Nanobody design against a glutathione-dependent dehydroascorbate reductase

The surface covered by this nanobody spans three parts of a Leptolyngbya group glutathione-dependent dehydroascorbate reductase: loops near the N-terminus, a central helix, and a late helix that runs into the C-terminal tail. All structures and binding effects here are inferred by computation, not observed.

Target sequence: MSTLQLYFAKGSTFSQRTRVVLLEKNIDFTPIEIDLSEKPADFFQVSRYGKVPAIKHGDIEIYESAIINEYLEEVFPEPPLLSSDPGEKAIARIWIDYANTRFVPAFNKLLRGKDAQEQEQGRREFLEALLYVEQEGLGKSGGDAYWLGESLSLVDISFYPWFERLPLLAYFRKFELPAETPRLQQWWDRLRERPSIQAVANPTDFYIQRFTKILGEPITASVIQR

Starting binder: EVQLVESGGGTVQPGGSLRLSCEVSGTIFSKHHAGWDRQAPGKQRELVATININGKANYADSVKGRFAISRDKDKNTVYLEMNNLKPEDTAVYYCDVVRDALMDNDIYESWGQGTQVTVSS

A model of the two together, with the target as the first chain:
Amino acid sequence: MSTLQLYFAKGSTFSQRTRVVLLEKNIDFTPIEIDLSEKPADFFQVSRYGKVPAIKHGDIEIYESAIINEYLEEVFPEPPLLSSDPGEKAIARIWIDYANTRFVPAFNKLLRGKDAQEQEQGRREFLEALLYVEQEGLGKSGGDAYWLGESLSLVDISFYPWFERLPLLAYFRKFELPAETPRLQQWWDRLRERPSIQAVANPTDFYIQRFTKILGEPITASVIQR
Amino acid sequence: EVQLVESGGGTVQPGGSLRLSCEVSGTIFSKHHAGWDRQAPGKQRELVATININGKANYADSVKGRFAISRDKDKNTVYLEMNNLKPEDTAVYYCDVVRDALMDNDIYESWGQGTQVTVSS
Repeated sequence: MSTLQLYFAKGSTFSQRTRVVLLEKNIDFTPIEIDLSEKPADFFQVSRYGKVPAIKHGDIEIYESAIINEYLEEVFPEPPLLSSDPGEKAIARIWIDYANTRFVPAFNKLLRGKDAQEQEQGRREFLEALLYVEQEGLGKSGGDAYWLGESLSLVDISFYPWFERLPLLAYFRKFELPAETPRLQQWWDRLRERPSIQAVANPTDFYIQRFTKILGEPITASVIQR
Repeated sequence: EVQLVESGGGTVQPGGSLRLSCEVSGTIFSKHHAGWDRQAPGKQRELVATININGKANYADSVKGRFAISRDKDKNTVYLEMNNLKPEDTAVYYCDVVRDALMDNDIYESWGQGTQVTVSS
């Protein structure tokens, strides 16, 4: 019986981060899929705010995907997803913080903004974020395959779920990656070929179908993911 | 436990009408967007009508002008009025509810068991 339990949901961006880490490290675990509309009472013991992902590892209960993923890096160090160098590790953490505090909120403001004004502000913020990570993130990798070099890292894993969801922005907001971000496009094209990322991916129609209802948008593509 | 129970299906002649109902229990329905999907034999499941928490309705082109979705928050029920039915409307009709859990950056979705609608010539 596995000593590590993962509480997750298939549609959760933050769950995808931890699911990919577990697969990349070939960690044995017991997946516990949470019905977020009917959360079990004991789930709140593991995750104080009832959010996914959360893990239980022996007596240790951890939530927050970024914190979980660093815990997994320390306990299961191979293959490494962070550099052992303290300076490089700090730079990786700065990028993960940027994803959490700037990139993700801009994406959500554009997609989920209540009115045209909020959506327009989100569009400007998200465009600025894309150009910034293109130039200052991937642009400084020296032509390497991944954000920090030749190997996959927690930085790549922390950003990718929103790239899987870019078709939502194209479909509902007429927003596509700008021509000025060719490194991001190449990076995502490479990343989506990884078996770990394919294993946790959902089809584009899965997202479009659900957000058509949430956003109150006209029905133009009616086929539901099977 | 969230439960969705569809009813009101049946057999009707072309041009006829049916009213589908979906009772939602085990949750606060007013926080959910709702919809109706359908699946004909050998066909892919398709979205037919949606209604958001503010009451804004949308329809697939194939049913626009013939179907009307509504909701009753006091009875936790979503309805689909189907008028001028055609043989092409023959399918199992499923009710669904969706809630955007913005703080979780996730979506909640639940489905019913379906109710058969048959339009026979």

Numbering is sequential along each chain and follows no antibody scheme. At the start, the binder's CDR3 loop reaches target Leu36, Arg112 and the helix face bearing Arg210, Phe211, Lys213 and Ile214. CDR1 meets that same face, while CDR2 and the framework hold the tail out to Ile224. Each round edits the parent sequence, meaning the best design so far.

Round 1. If the binder undergoes Y59L, its complex with the target is predicted to form about as readily. This CDR2 position only grazes target Ile219 with either side chain, which suggests that the aromatic ring adds little to the interface. The parent sequence keeps Tyr59.

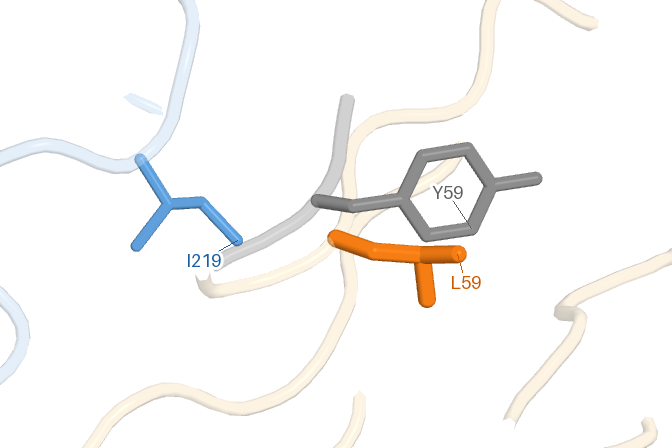
Y59L beside target Ile219, with the old side chain in gray, the new one in orange and the target in blue. Throughout, dashed lines are the polar contacts of just the one model drawn; the description keeps to bonds found in a majority of the models.

Round 2. If R99E is engineered into this binder, the target is expected to find it a tighter partner. In CDR3, Arg99 has no lasting target contact, whereas Glu99 rests against target Leu36. Binder Val2 also gains packing and a backbone hydrogen bond with Leu36, although binder Asp104 loses its salt bridge to target Lys39. The benefit may come from better seating on this target loop. R99E is carried forward.

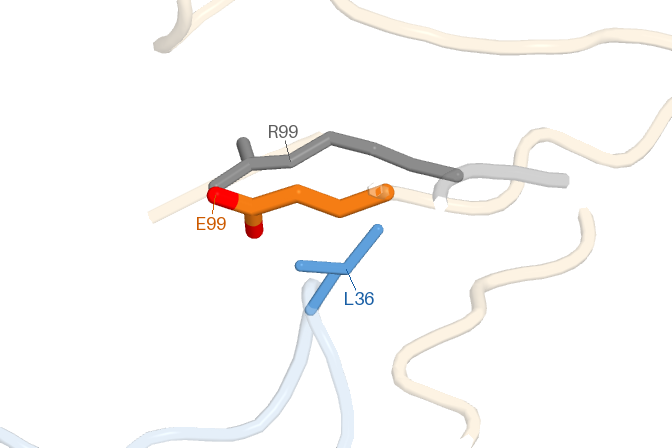
R99E beside target Leu36.

Round 3. The likely effect of T50R is that modelled binding gets much weaker. Thr50 in CDR2 sits against target Lys213 and Ile219, and the variant has no reliable placement on the target. A long, positive side chain plausibly crowds this spot and repels the lysine. Thr50 stays.

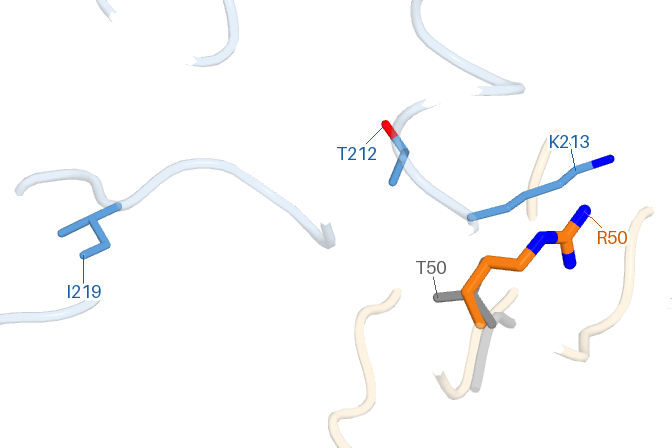
T50R with target Thr212, Lys213 and Ile219.

Round 4. Basically, N58R with D104L pushes predicted binding downward. In CDR2, Asn58 hydrogen-bonds to the backbone of target Gly216 and Glu217; arginine keeps the nearby packing but loses the Glu217 bond. In CDR3, Leu104 leans on target Lys51, giving up the aspartate's contacts with Thr13 and Phe14. Either change could be responsible, and neither is kept.

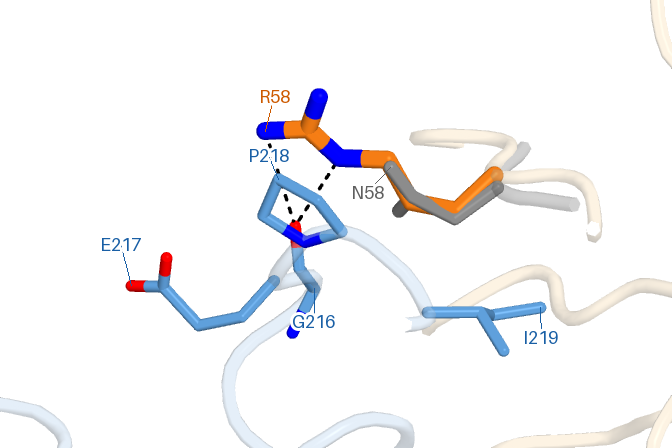
N58R along target Gly216, Glu217, Pro218 and Ile219.

Round 5. Logged Y108P and S110K. Predicted affinity for the target: greatly worsened. Both original CDR3 residues touch target Leu36, and Tyr108 also reaches Val52. The variant settles into no dependable arrangement. Proline removes an aromatic surface and restricts the backbone, while lysine brings charge beside a hydrophobic residue, so both are suspects. The parent sequence stands.

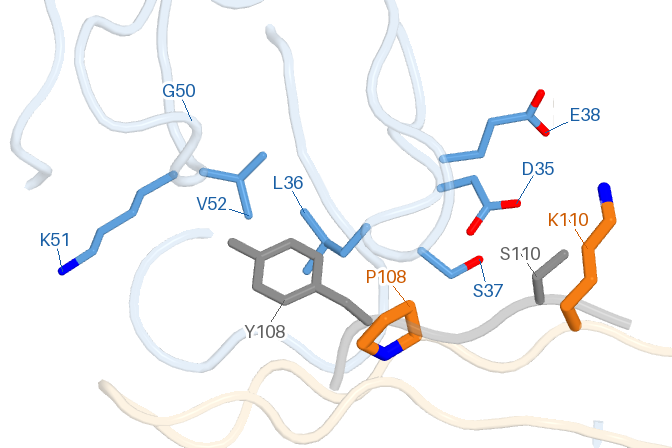
Y108P and S110K near target Leu36, Ser37 and Val52.

Round 6. In silico, D104K with N105M should raise affinity for the target. Asn105 in CDR3 hydrogen-bonds to target Asn108 and Arg112; Met105 instead nestles among Thr13, Phe107, Leu111, Arg165 and Phe211. Binder position 104 trades its Thr13 and Phe14 contacts for a backbone hydrogen bond to target Arg112, with the lysine near like-charged Lys51. Filling a largely hydrophobic pocket is a plausible explanation, but neither edit is tested alone. Both enter the parent sequence.

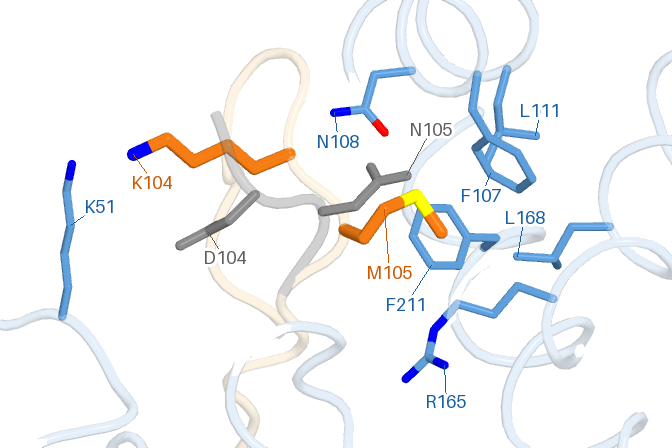
D104K and N105M with target Lys51, Phe107, Leu111, Arg165 and Phe211.

Round 7. If the binder undergoes M103R, the complex is expected to form about as readily. This CDR3 residue keeps its backbone hydrogen bond to target Asn108 but loses the methionine's packing against Lys109, Arg112 and Gly113. Contacts gained elsewhere, such as binder Asn58 against target Ile219, may compensate. The edit is not adopted.

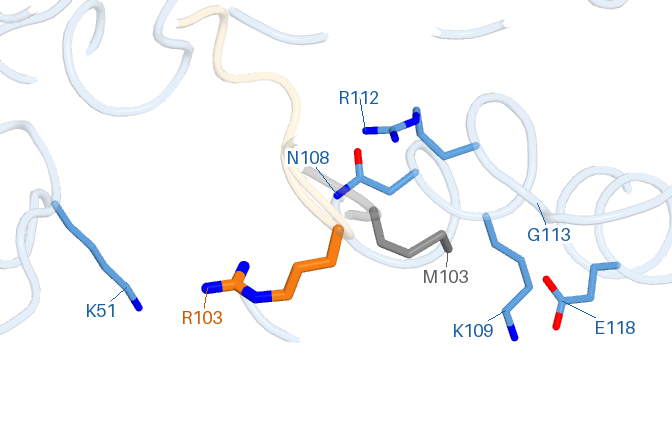
M103R near target Asn108, Lys109, Arg112 and Gly113.

Round 8. If H33L and K104N are engineered into this binder, the target is predicted to find it a far looser partner. Leu33 in CDR1 touches target Lys213 and Ile214 as histidine does, and Asn104 retains the backbone bond to target Arg112. These local contacts do not explain the drop, though CDR2 loses some of its hold on target Gly216 and Glu217. Both edits are discarded.

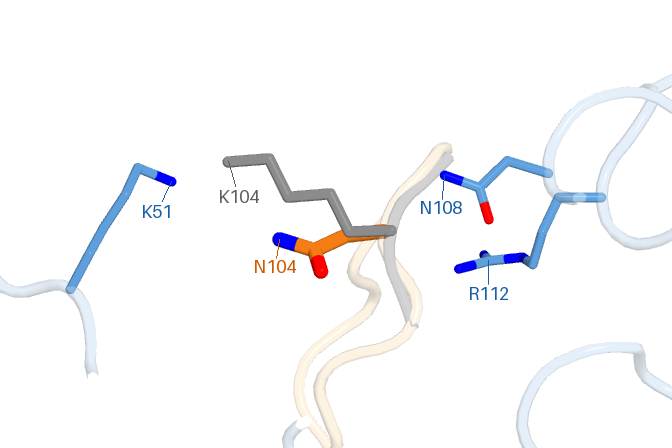
K104N with target Lys51, Asn108 and Arg112.

Round 9. The likely effect of H33L with D106H is that computed binding gets much weaker. In the parent sequence, His33 lies on target Lys213 and Ile214, and Asp106 in CDR3 hydrogen-bonds to target Ser12. No trustworthy complex emerges for the variant. A ring may fit poorly against the Ser12 loop, but H33L is shared with the previous round and could equally be at fault. Neither is kept.

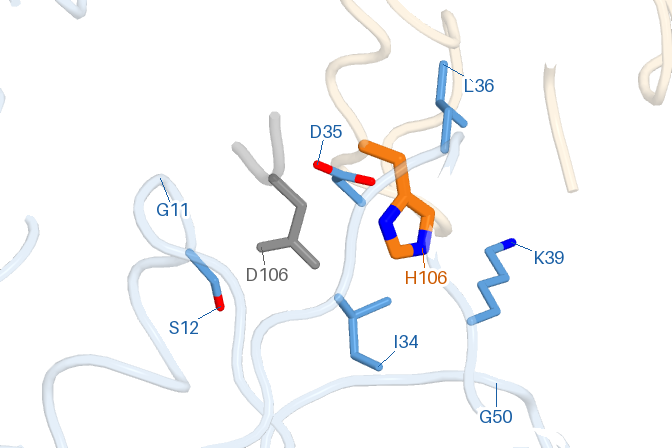
D106H, overlaid on the parent's pose, near target Gly11, Ser12 and Leu36.

Round 10. Basically, M105V with I107D pushes predicted binding sharply downward. Met105 occupies its pocket in the parent, while Ile107, also in CDR3, lies against target Gly11, Tyr207, Arg210 and Phe211. The variant cannot be placed with confidence. Valine may be too short for the pocket, and aspartate would put charge against aromatic rings. The parent sequence is unchanged.

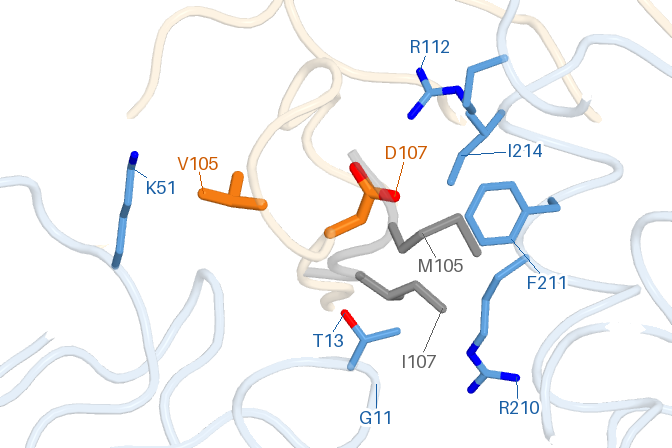
M105V and I107D, overlaid on the parent's pose, near target Thr13, Arg210 and Phe211.

Round 11. Logged H33R. Computed affinity for the target: greatly worsened. His33 contacts target Lys213 and Ile214, whereas the arginine variant finds no convincing way to dock. Extra length and a positive charge beside Lys213 are probable causes, echoing T50R. The edit is dropped.

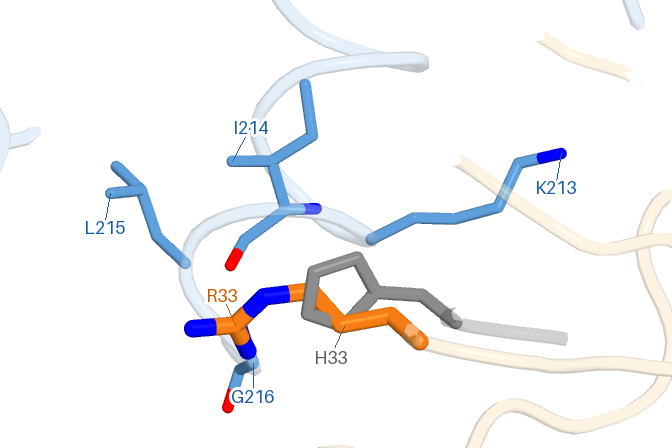
H33R beside target Lys213, Ile214, Leu215 and Gly216.

Round 12. In silico, H33A should raise affinity for the target. Alanine still touches target Lys213 but lets go of Ile214, which binder Asp100 now meets. Binder Ala101 also gains a backbone hydrogen bond to target Arg112. A smaller side chain in CDR1 seems to leave CDR3 room to settle. H33A joins the parent sequence.

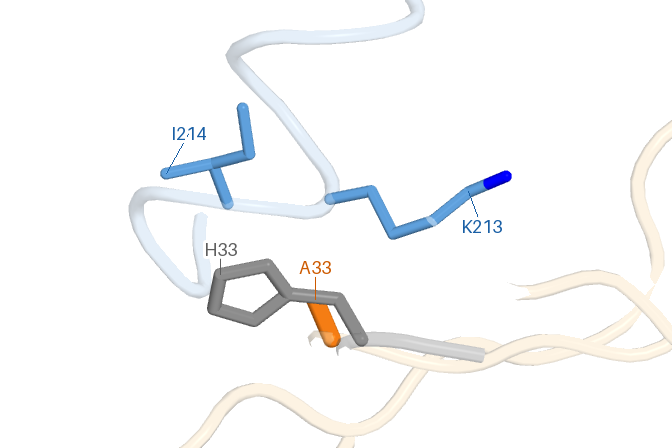
H33A beside target Lys213 and Ile214.

Round 13. If the binder undergoes Y108H, the complex is predicted to form less readily. Tyr108 spans target Ala9 and Leu36, while histidine reaches only Leu36. The smaller, more polar ring probably covers this nonpolar patch less well. Tyr108 stays.

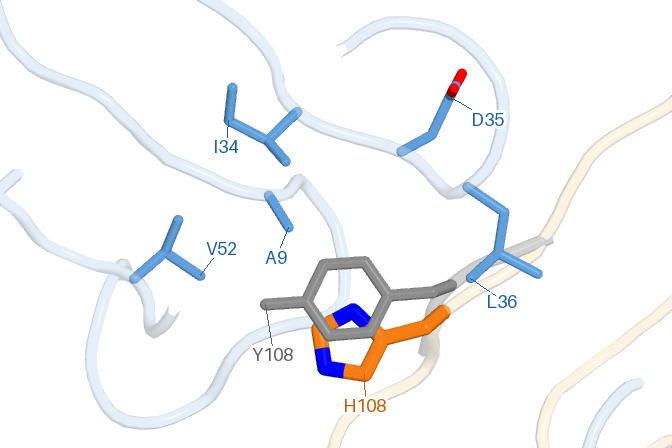
Y108H with target Ala9, Leu36 and Val52.

Round 14. If M103Y is engineered into this binder, the target is expected to find it a tighter partner. Tyrosine keeps the backbone bond to target Asn108 and adds a backbone-to-backbone bond with Arg112. Its packing moves from Asn108 and Lys109 to Gly113 and Glu118, and it hydrogen-bonds to that glutamate. A ring with a polar tip appears to suit this helix end, even though binder Lys104 loses its bond to Arg112. M103Y is carried forward.

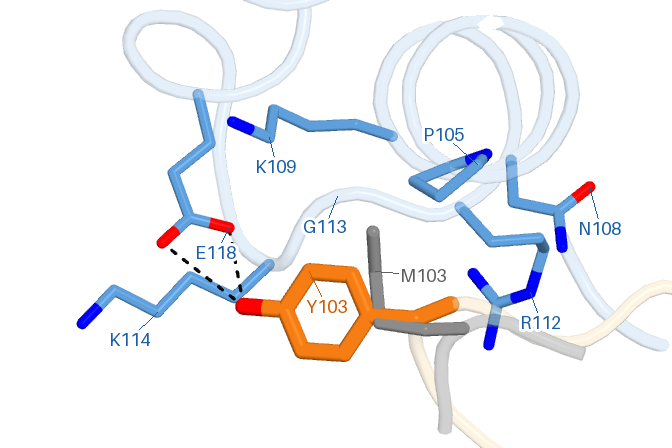
M103Y with target Asn108, Arg112, Gly113 and Glu118.

Round 15. The likely effect of A33G with I107P is that modelled binding gets much weaker. Ala33 meets both target Lys213 and Ile214 in the current parent, but glycine merely brushes Lys213. Pro107 touches target Phe211 and Ile214, losing the isoleucine's contacts with Phe206, Tyr207 and Arg210. The backbone bond to target Gly11 also disappears, perhaps because proline lacks an amide hydrogen. The two effects cannot be separated, and neither edit is kept.

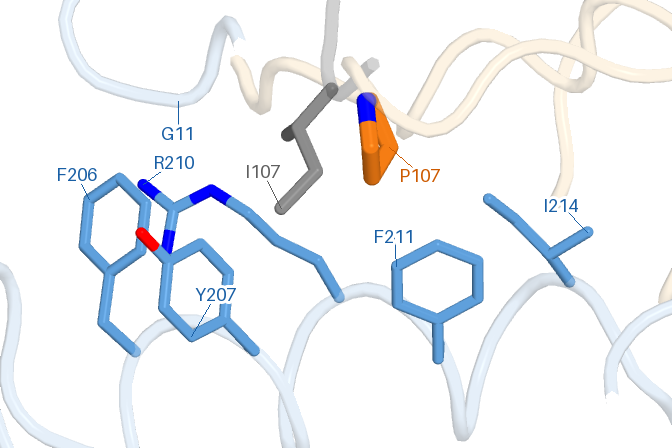
I107P with target Gly11, Phe206, Tyr207, Arg210 and Phe211.

Round 16. Basically, E99D pushes predicted binding downward. Both acids only skim target Leu36 and Ile214, so direct contacts do not account for the result. Binder Tyr103 loses its backbone bond with target Arg112 and its packing against Glu118, hinting that the shorter side chain shifts CDR3. Glu99 stays.

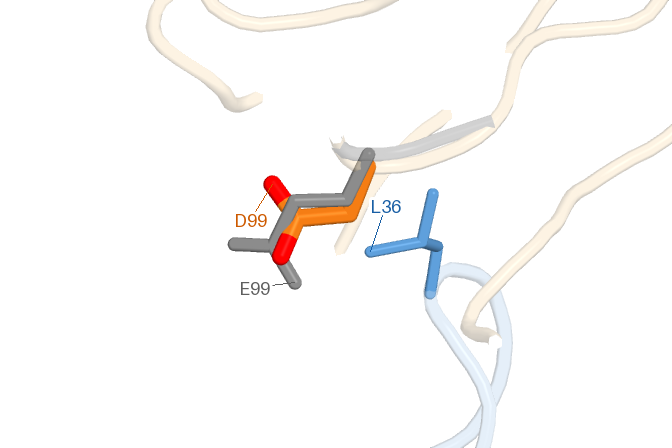
E99D beside target Leu36.

The best design overall comes from round 14 and carries H33A, R99E, M103Y, D104K and N105M. It is predicted to bind far better than the starting binder, and its interface is modelled with confidence.

Final binder: EVQLVESGGGTVQPGGSLRLSCEVSGTIFSKHAAGWDRQAPGKQRELVATININGKANYADSVKGRFAISRDKDKNTVYLEMNNLKPEDTAVYYCDVVEDALYKMDIYESWGQGTQVTVSS

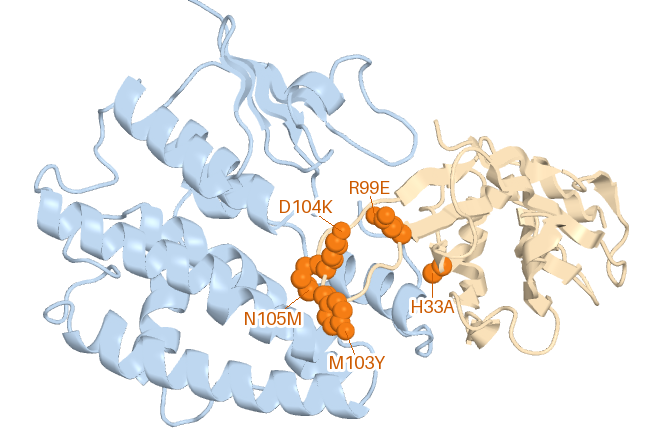
The whole final complex, with the target in pale blue, the binder in pale orange and side chains that differ from the start as orange spheres.

Against this target, the predictions favor a CDR3 with substantial hydrophobic and aromatic side chains. Binder Met105 fills the pocket lined by target Phe107, Leu111 and Phe211, Ile107 lies against target Phe206 and Tyr207, and Tyr108 covers target Ala9 and Leu36. Binder Tyr103 adds both packing and a hydrogen bond at target Glu118. The evidence for positions 105 and 107 comes from paired edits, and binder Lys104 ends with no steady target contact.

Around that core, the models favor small alanine at binder position 33, and glutamate over arginine or aspartate at 99. Binder Asp96, Asp100 and Glu109 form salt bridges with target Lys213, Arg112 and Arg210, respectively, though no round tests them. The target's tail is held by binder Asn58 and by backbone bonds from framework Arg45 and Leu47.

The predictions disfavor arginine at binder positions 33 and 50, beside target Lys213, and histidine at 108. On the weaker evidence of paired edits, they also discourage leucine or glycine at 33, aspartate at 107, and proline at 107 or 108.